User: A tyrosine on one of the target's helices lies at the heart of this site, with two binder helices gathered around it. The target is the endonuclease domain of the replication-associated protein (Rep) of beet curly top virus, and the binder is an 80-residue miniprotein.

Target: RIQAKNIFLTYPQCSLSKEEALEQIQGIQLSSNKKYIKIARELHEDGQPHLHVLLQLEGKVQITNIRLFDLVSPTRSAHFHPNIQGAKSSSDVKSYVDKDGDTIEWGEF

Starting binder: QSLRERELRPEVLRVAPEILAAIRKGNNKDYYEPLERLARKFSFEEIKRQIDRLFEEGRLSAAIAINFVQGLREVIEALQ

The predicted pose of the binder on its target:
């Protein structure tokens, strides 16, 4: 349902490391090459970890499978399903995910 | 400071839990109706300033702030 070049993913209550999440996201097959990935970890007020991902592609892709970006725990005992959005303003997204500097990046923005 | 800002702050805080619930349900946009009502009363700039303030105070998560602002841009565009 989403056609976008810039994709924002929010994984609530997701305890994966930023590095594990990056590895899994890099492995997802898409119809356009991945240009840039930024992953931020945020602890919610109650201590629950969230992961946020800004994924920038070289071209628009259509996302119809809502489970396409699901991540799995290392033991495969848990699945983490994200909220998936096309980013209206990638600068807005980036400014919010940069808050604490608990981020990693891949590629060129 | 202003009367409008004092009115706006509780409205933003009221909508935030609806956004969180929608995030937890996945691709749910049920919170867009409250966003439209808010956008009819306040400008985008007023609302974003309050979102940014609450975010910096730790009252809104990045996920909520992003979805709030993204949703506001969508509903305001649709109102034009």
């Amino acid at each position: 349902r989403i056609q976008a070049k810039n994709i924002f993913l929010t994984y609530p209550q997701c305890s994966l490391s930023k590095e594990e999440a990056l590895e899994q996201i890099q492995g997802i097959q898409l119809s356009s090459n991945k240009k840039y990935i930024k992953i931020a970890r945020e602890l919610h007020e109650d201590g629950q970890p969230h992961l946020h991902v800004l994924l920038q592609l070289e071209g628009k892709v259509q996302i119809t499978n809502i489970r396409l970006f699901d991540l799995v725990s290392p033991t495969r005992s848990a699945h983490f399903h994200p909220n998936i959005q096309g980013a209206k303003s990638s600068s807005d997204v980036k400014s919010y995910v940069d808050k604490d500097g608990d981020t990693i990046e891949w590629g060129e923005f | 400071q202003s009367l409008r800002e004092r009115e706006l702050r509780p409205e933003v805080l009221r909508v935030a839990p609806e956004i969180l619930a929608a995030i937890r349900k996945g691709n749910n946009k049920d919170y867009y109706e409250p966003l439209e009502r808010l956008a009819r009363k306040f400008s985008f700039e007023e609302i974003k300033r309050q979102i940014d303030r609450l975010f910096e105070e730790g009252r809104l998560s990045a996920a909520i702030a992003i979805n709030f602002v993204q949703g506001l841009r969508e509903v305001i565009e649709a109102l034009q």

How do they meet?

Model: The tyrosine is target Y96, surrounded by binder D52 and F55 from helix 3 and A62, A65, I66 and V69 from helix 4. Further along helix 4, polar and charged residues meet the target from Q85 to D92, while I23 on helix 1 touches target T10. Every structure and binding effect here is a computer prediction, not a measurement.

User: Call the best design so far the parent sequence. Does I23Q bind better or worse than it?

Model: Neither; predicted binding looks about equal. Glutamine gives up the contact with target T10, and the binder shifts, bringing its K48 and I51 against target D92 and Y96. These contacts may offset lost hydrogen bonds to target E42 and Q85. Only improvements are carried forward, so the parent sequence stays.

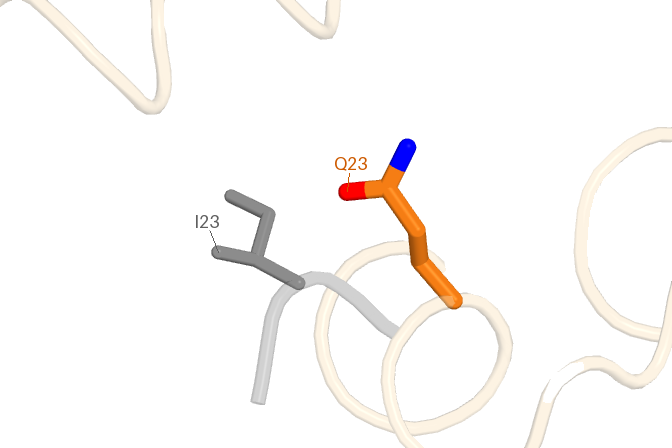
I23Q, with the old binder overlaid on the new pose, the old side chain gray and the new orange; target residues, blue in close-ups, are too distant to appear. Only one of the repeated predictions is pictured each time, with dashes for its possible hydrogen bonds; the text follows the consensus of the predictions, so the two can differ.

User: What does F55D do to the interaction?

Model: It loosens it greatly in the prediction, leaving no reliable pose. Binder F55 lies against target Y96 and K99, and a short, charged aspartate probably cannot replace that broad nonpolar surface.

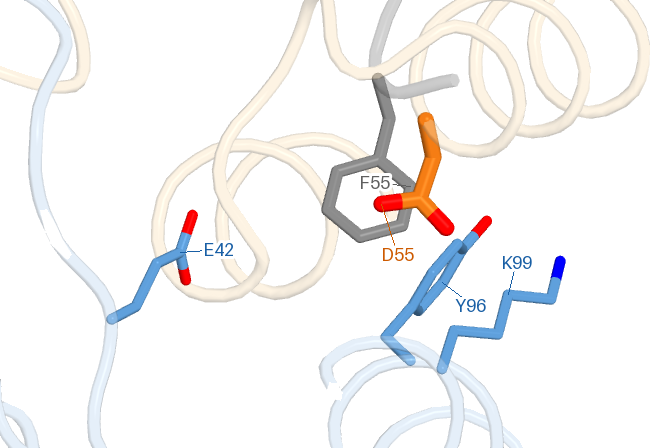
F55D with target E42, Y96 and K99.

User: Consider P17R/N67F. Does it raise, lower or preserve binding?

Model: It preserves predicted binding. On helix 4, position 67 trades a hydrogen bond to target Q85 for ring contacts with F8, T10, N83 and Q85, possibly an even exchange. Position 17, on helix 1, has no lasting target contact as either residue.

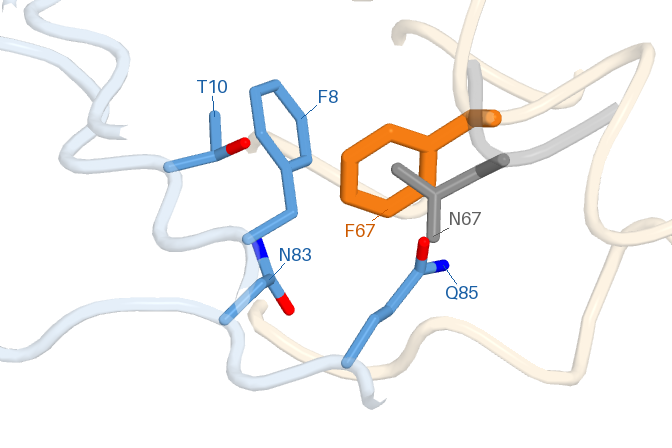
N67F with target F8, T10, N83 and Q85.

User: Is the S61N/I66V design a stronger or weaker binder than the parent sequence?

Model: Neither; it is predicted to be about on par. Valine reaches the same target residues as isoleucine, F8, V93 and Y96, so this hydrophobic patch seems to accept either branched side chain. Binder loop position 61 only grazes the target before and after.

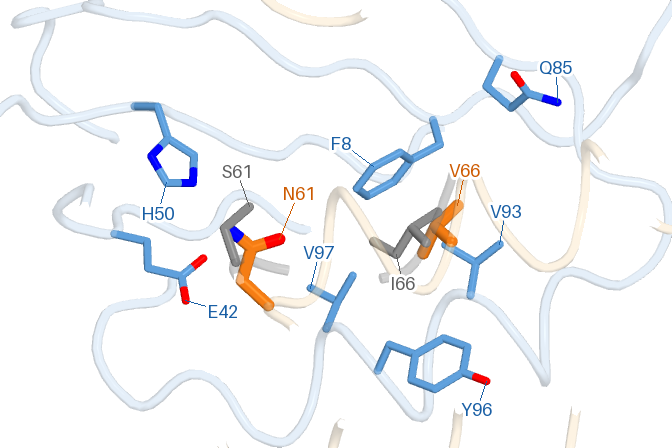
S61N/I66V with target F8, E42, H50, V93 and Y96.

User: Judge D52W: does binding drop?

Model: No, computed binding holds steady. Tryptophan loses the aspartate's hydrogen bond to target Y96 but still rests against that residue. The binder adopts a different pose, however, so tryptophan may not fit the original arrangement.

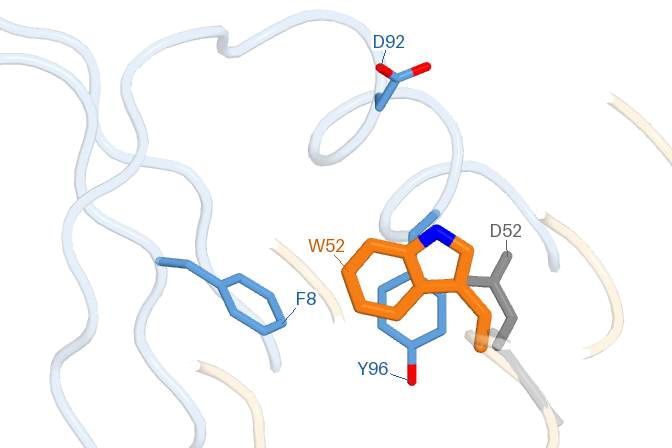
D52W with target F8, D92 and Y96, the old binder overlaid on the new pose.

User: Is binding enhanced by A62S?

Model: No, the prediction is that it is probably diminished. Serine adds a side-chain hydrogen bond to target E42 but loses alanine's contact with Y96, and binder Q70 lets go of target K88. Those losses may outweigh the new bonds, including those to target N83, I84 and Q85.

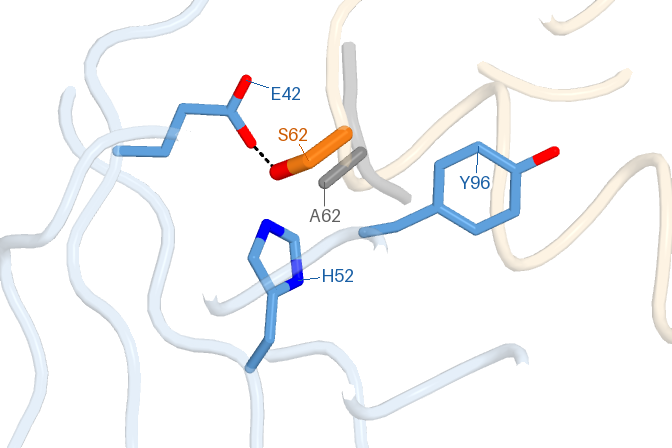
A62S with target E42, H52 and Y96.

User: Tell me whether F55Q/E77Q binds better or worse than the parent sequence.

Model: Worse, as modelled. Binder Q55 still touches target Y96 and K99 and adds a hydrogen bond to the Y96 backbone, but Q77, on helix 4, loses the salt bridge to target K88. The missing ring, the missing charge or both could be responsible.

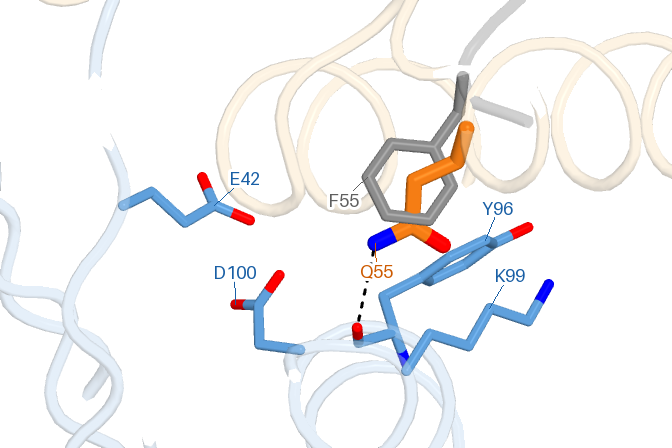
F55Q with target E42, Y96, K99 and D100.

User: Say what N27I/A62I does to the interaction.

Model: Nothing notable; the predicted interaction holds. Binder I62 keeps target Y96 and reaches H52 and V97, but its backbone bond to E42 goes, as does binder loop residue 27's faint contact with target N83 and I84. There appears to be room at 62, though the pair brings no net gain.

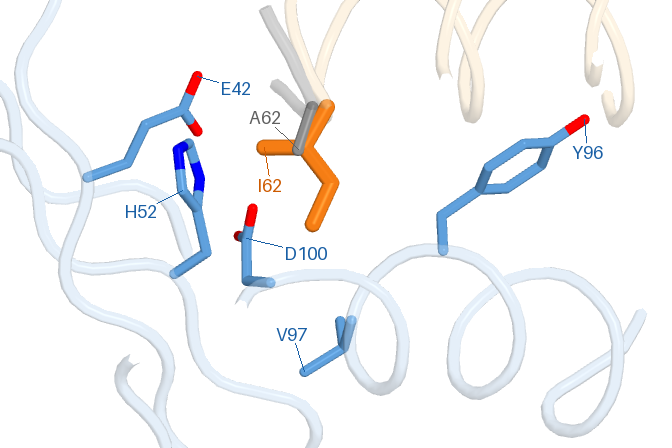
A62I with target E42, H52, Y96 and V97.

User: Does I23T raise, lower or preserve binding?

Model: It lowers predicted binding sharply, and the binder cannot be placed with confidence. Threonine offers target T10 less nonpolar surface than isoleucine. Yet glutamine is tolerated here without touching T10, so that contact alone does not explain the drop.

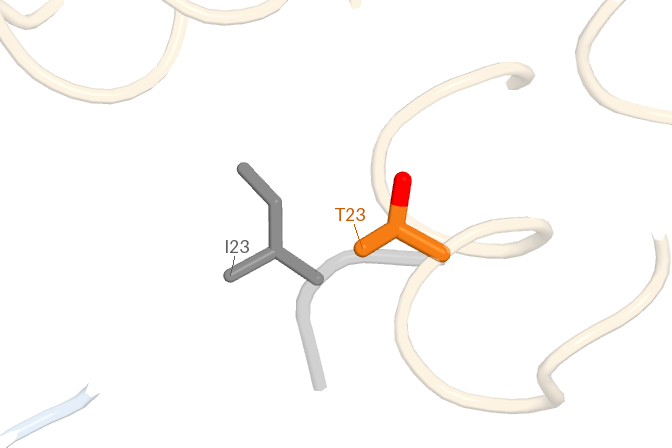
I23T, the old binder overlaid on the new pose, with no target residue near enough to draw.

User: Is I23T/Q70W stronger or weaker than the parent sequence?

Model: Weaker, by prediction, again without a dependable pose. Tryptophan removes the helix 4 amide that bonds to the backbone of target G86 and K88. Since I23T is already damaging alone, the loss cannot be pinned on Q70W.

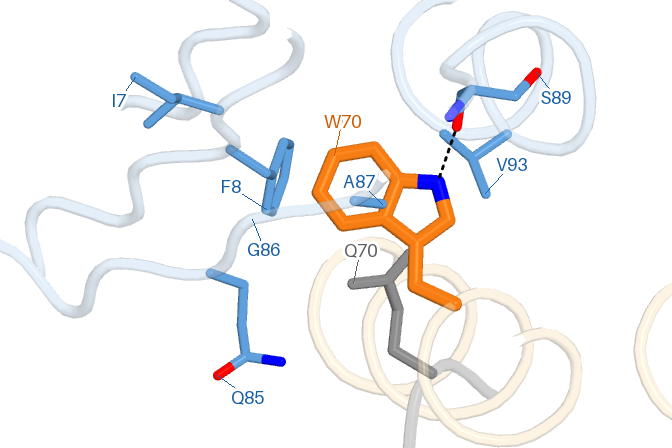
Q70W with target F8, Q85, G86, A87, S89 and V93.

User: Does binding drop with N27G/Q70M?

Model: No, it is expected to hold steady. Methionine exchanges glutamine's bonds to the target backbone for packing against Q85, A87 and V93, while binder G27 just brushes target N83. New hydrogen bonds from binder Y31 and Y32 to target Q85 may help offset the lost salt bridge to K88.

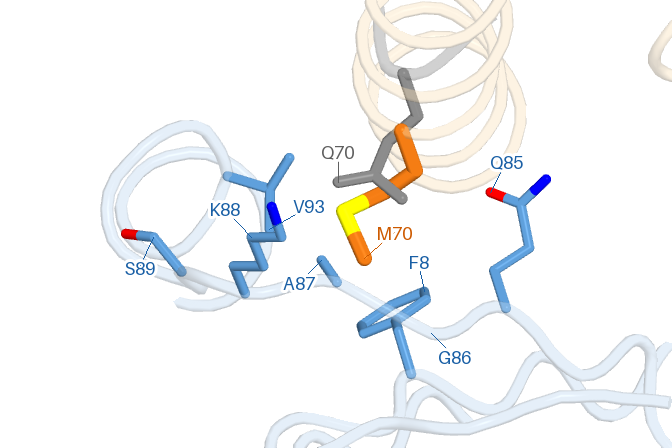
Q70M with target Q85, G86, A87, K88 and V93.

User: Does R73T/E74Y enhance binding?

Model: No, predicted binding is greatly diminished, and no trustworthy pose emerges. In the parent sequence, R73 forms a salt bridge with target D92 and touches S89, while E74 lies against target K88. This stretch of helix 4 probably benefits from complementary charges, though the two replacements cannot be separated.

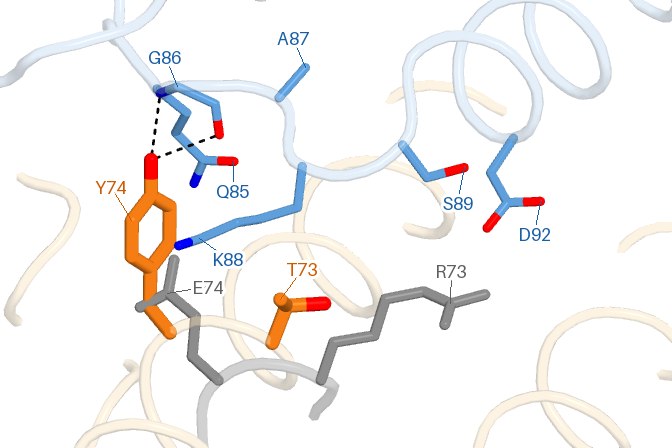
R73T/E74Y with target Q85, K88, S89 and D92.

User: Does G26F/D52N leave binding better or worse?

Model: Far worse in the prediction, with the pose left uncertain. Binder G26 is a loop residue skimming target N83, where phenylalanine might crowd the interface or strain the turn. D52N removes the charge from a hydrogen-bond partner of target Y96. Either could contribute, although D52W loses that charge without evident cost.

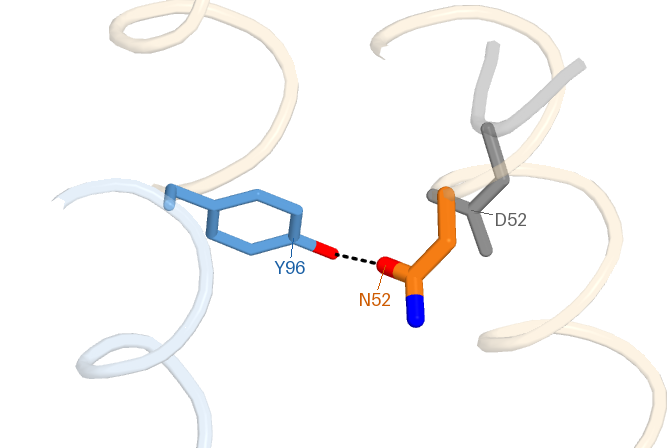
D52N with target Y96.

User: What does I66V/Q70E do to the interaction?

Model: It tightens the predicted interaction greatly, and this design becomes the parent sequence. Binder V66 keeps target F8, V93 and Y96. Binder E70 lies against target Q85 and A87 and bonds to the backbone of K88 and S89, where glutamine bonds to G86 and K88. A carboxylate suits backbone NH groups, which may outweigh repulsion from nearby target D92, now paired with binder K48. The contacts point toward Q70E, but neither replacement is tested alone.

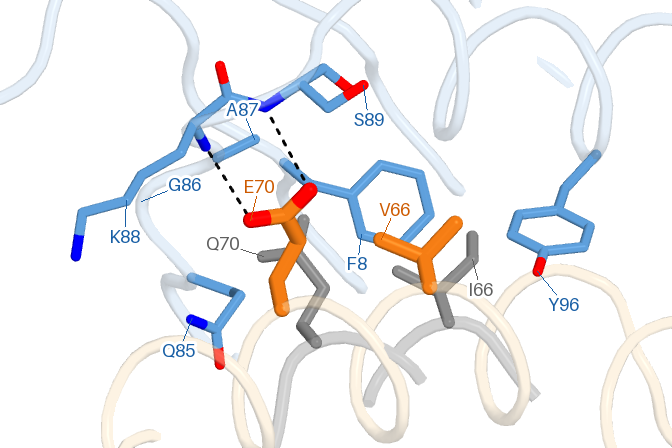
I66V/Q70E with target F8, Q85, A87, K88, S89 and Y96.

User: Consider P17R by itself. Does it raise, lower or preserve binding?

Model: It raises predicted binding and joins the parent sequence. Neither proline nor arginine holds a target contact, but binder I23, Y31 and A63 gain contacts with target P12, N83 and F8, respectively. The effect is presumably indirect, perhaps because removing proline lets helix 1 settle differently. Its earlier neutral showing involves N67F and another parent sequence.

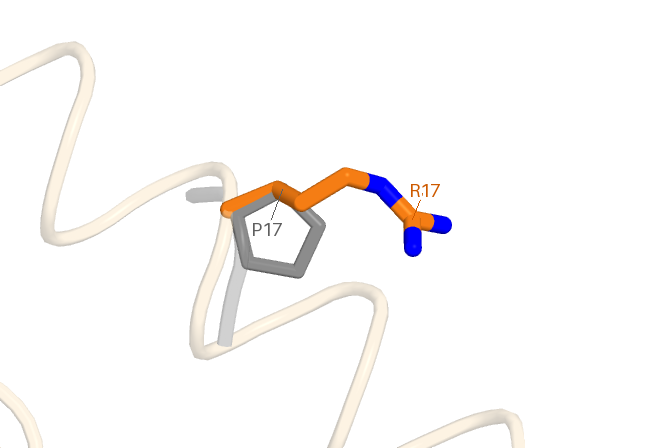
P17R, with no target residue near enough to draw.

User: Is L20Y/A62S a stronger or weaker binder than this parent sequence?

Model: Stronger, as modelled, and both replacements are kept. On helix 1, Y20 retains leucine's contact with target H44 and extends to H50, adding a hydrogen bond. Binder S62 stays against target Y96 and bonds to H52 and D100. Hydroxyls plausibly suit this histidine-rich patch. The earlier, probably unfavorable A62S bonds to target E42 instead, so serine's value may depend on context, and the credit here belongs to the pair.

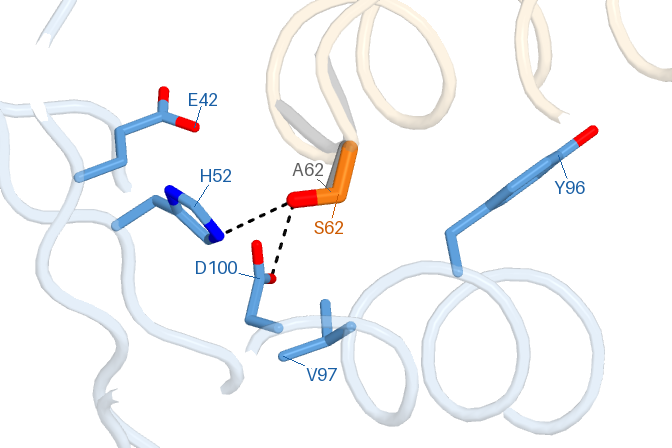
A62S with target E42, H52, Y96 and D100.

User: Judge I23R/Y32N: does binding drop?

Model: Yes, predicted binding drops, so neither replacement is kept. Isoleucine nestles against target T10, P12 and N83, whereas arginine scarcely reaches T10. On helix 2, the shorter N32 loses tyrosine's hydrogen bond to target Q85. Binder Y20 and Y31 also lose bonds to target H50 and N83, suggesting that this whole side loosens.

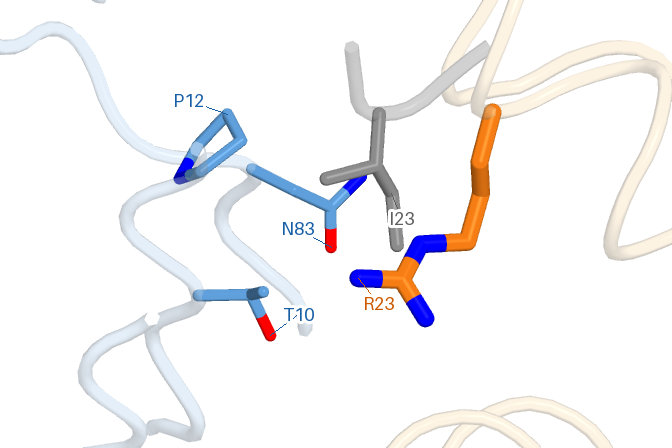
I23R with target T10, P12 and N83.

User: Which design comes out best overall?

Model: The one carrying P17R/L20Y/A62S/I66V/Q70E. It is predicted to bind far better than the start, with a confidently modelled interface.

Its sequence: QSLRERELRPEVLRVAREIYAAIRKGNNKDYYEPLERLARKFSFEEIKRQIDRLFEEGRLSSAIAVNFVEGLREVIEALQ

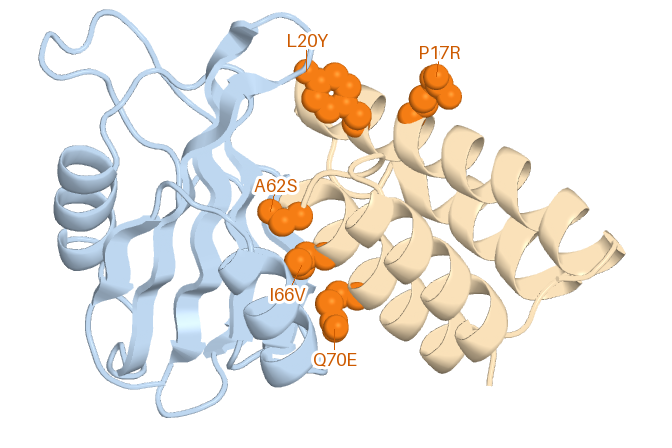
The final complex, with the target pale blue, the binder pale orange and side chains that differ from the start as orange spheres.

User: What does this target want from a binder?

Model: The predictions favor a largely nonpolar cradle for target Y96 and neighboring F8 and V93: an aromatic ring at binder 55, alanines at 63 and 65, and branched hydrophobic residues at 66 and 69. At its rim, binder D52 bonds to target Y96, and serine at 62 fits when it can reach target H52 and D100.

Along helix 4, they favor glutamate at 70, alongside V66, facing the backbone of target K88 and S89, with binder R73 and E77 complementing target D92 and K88. On the other side, they favor isoleucine at 23, arginine over proline at 17, and tyrosines at 20, 31 and 32 to bond with target H50, N83 and Q85.

They argue most directly against aspartate at 55 and threonine at 23. R73T/E74Y, F55Q/E77Q, G26F/D52N and I23R/Y32N are also best avoided, though each is judged only as a pair. Extra hydrophobic bulk at 52, 62 or 67 brings no predicted gain in the designs that carry it.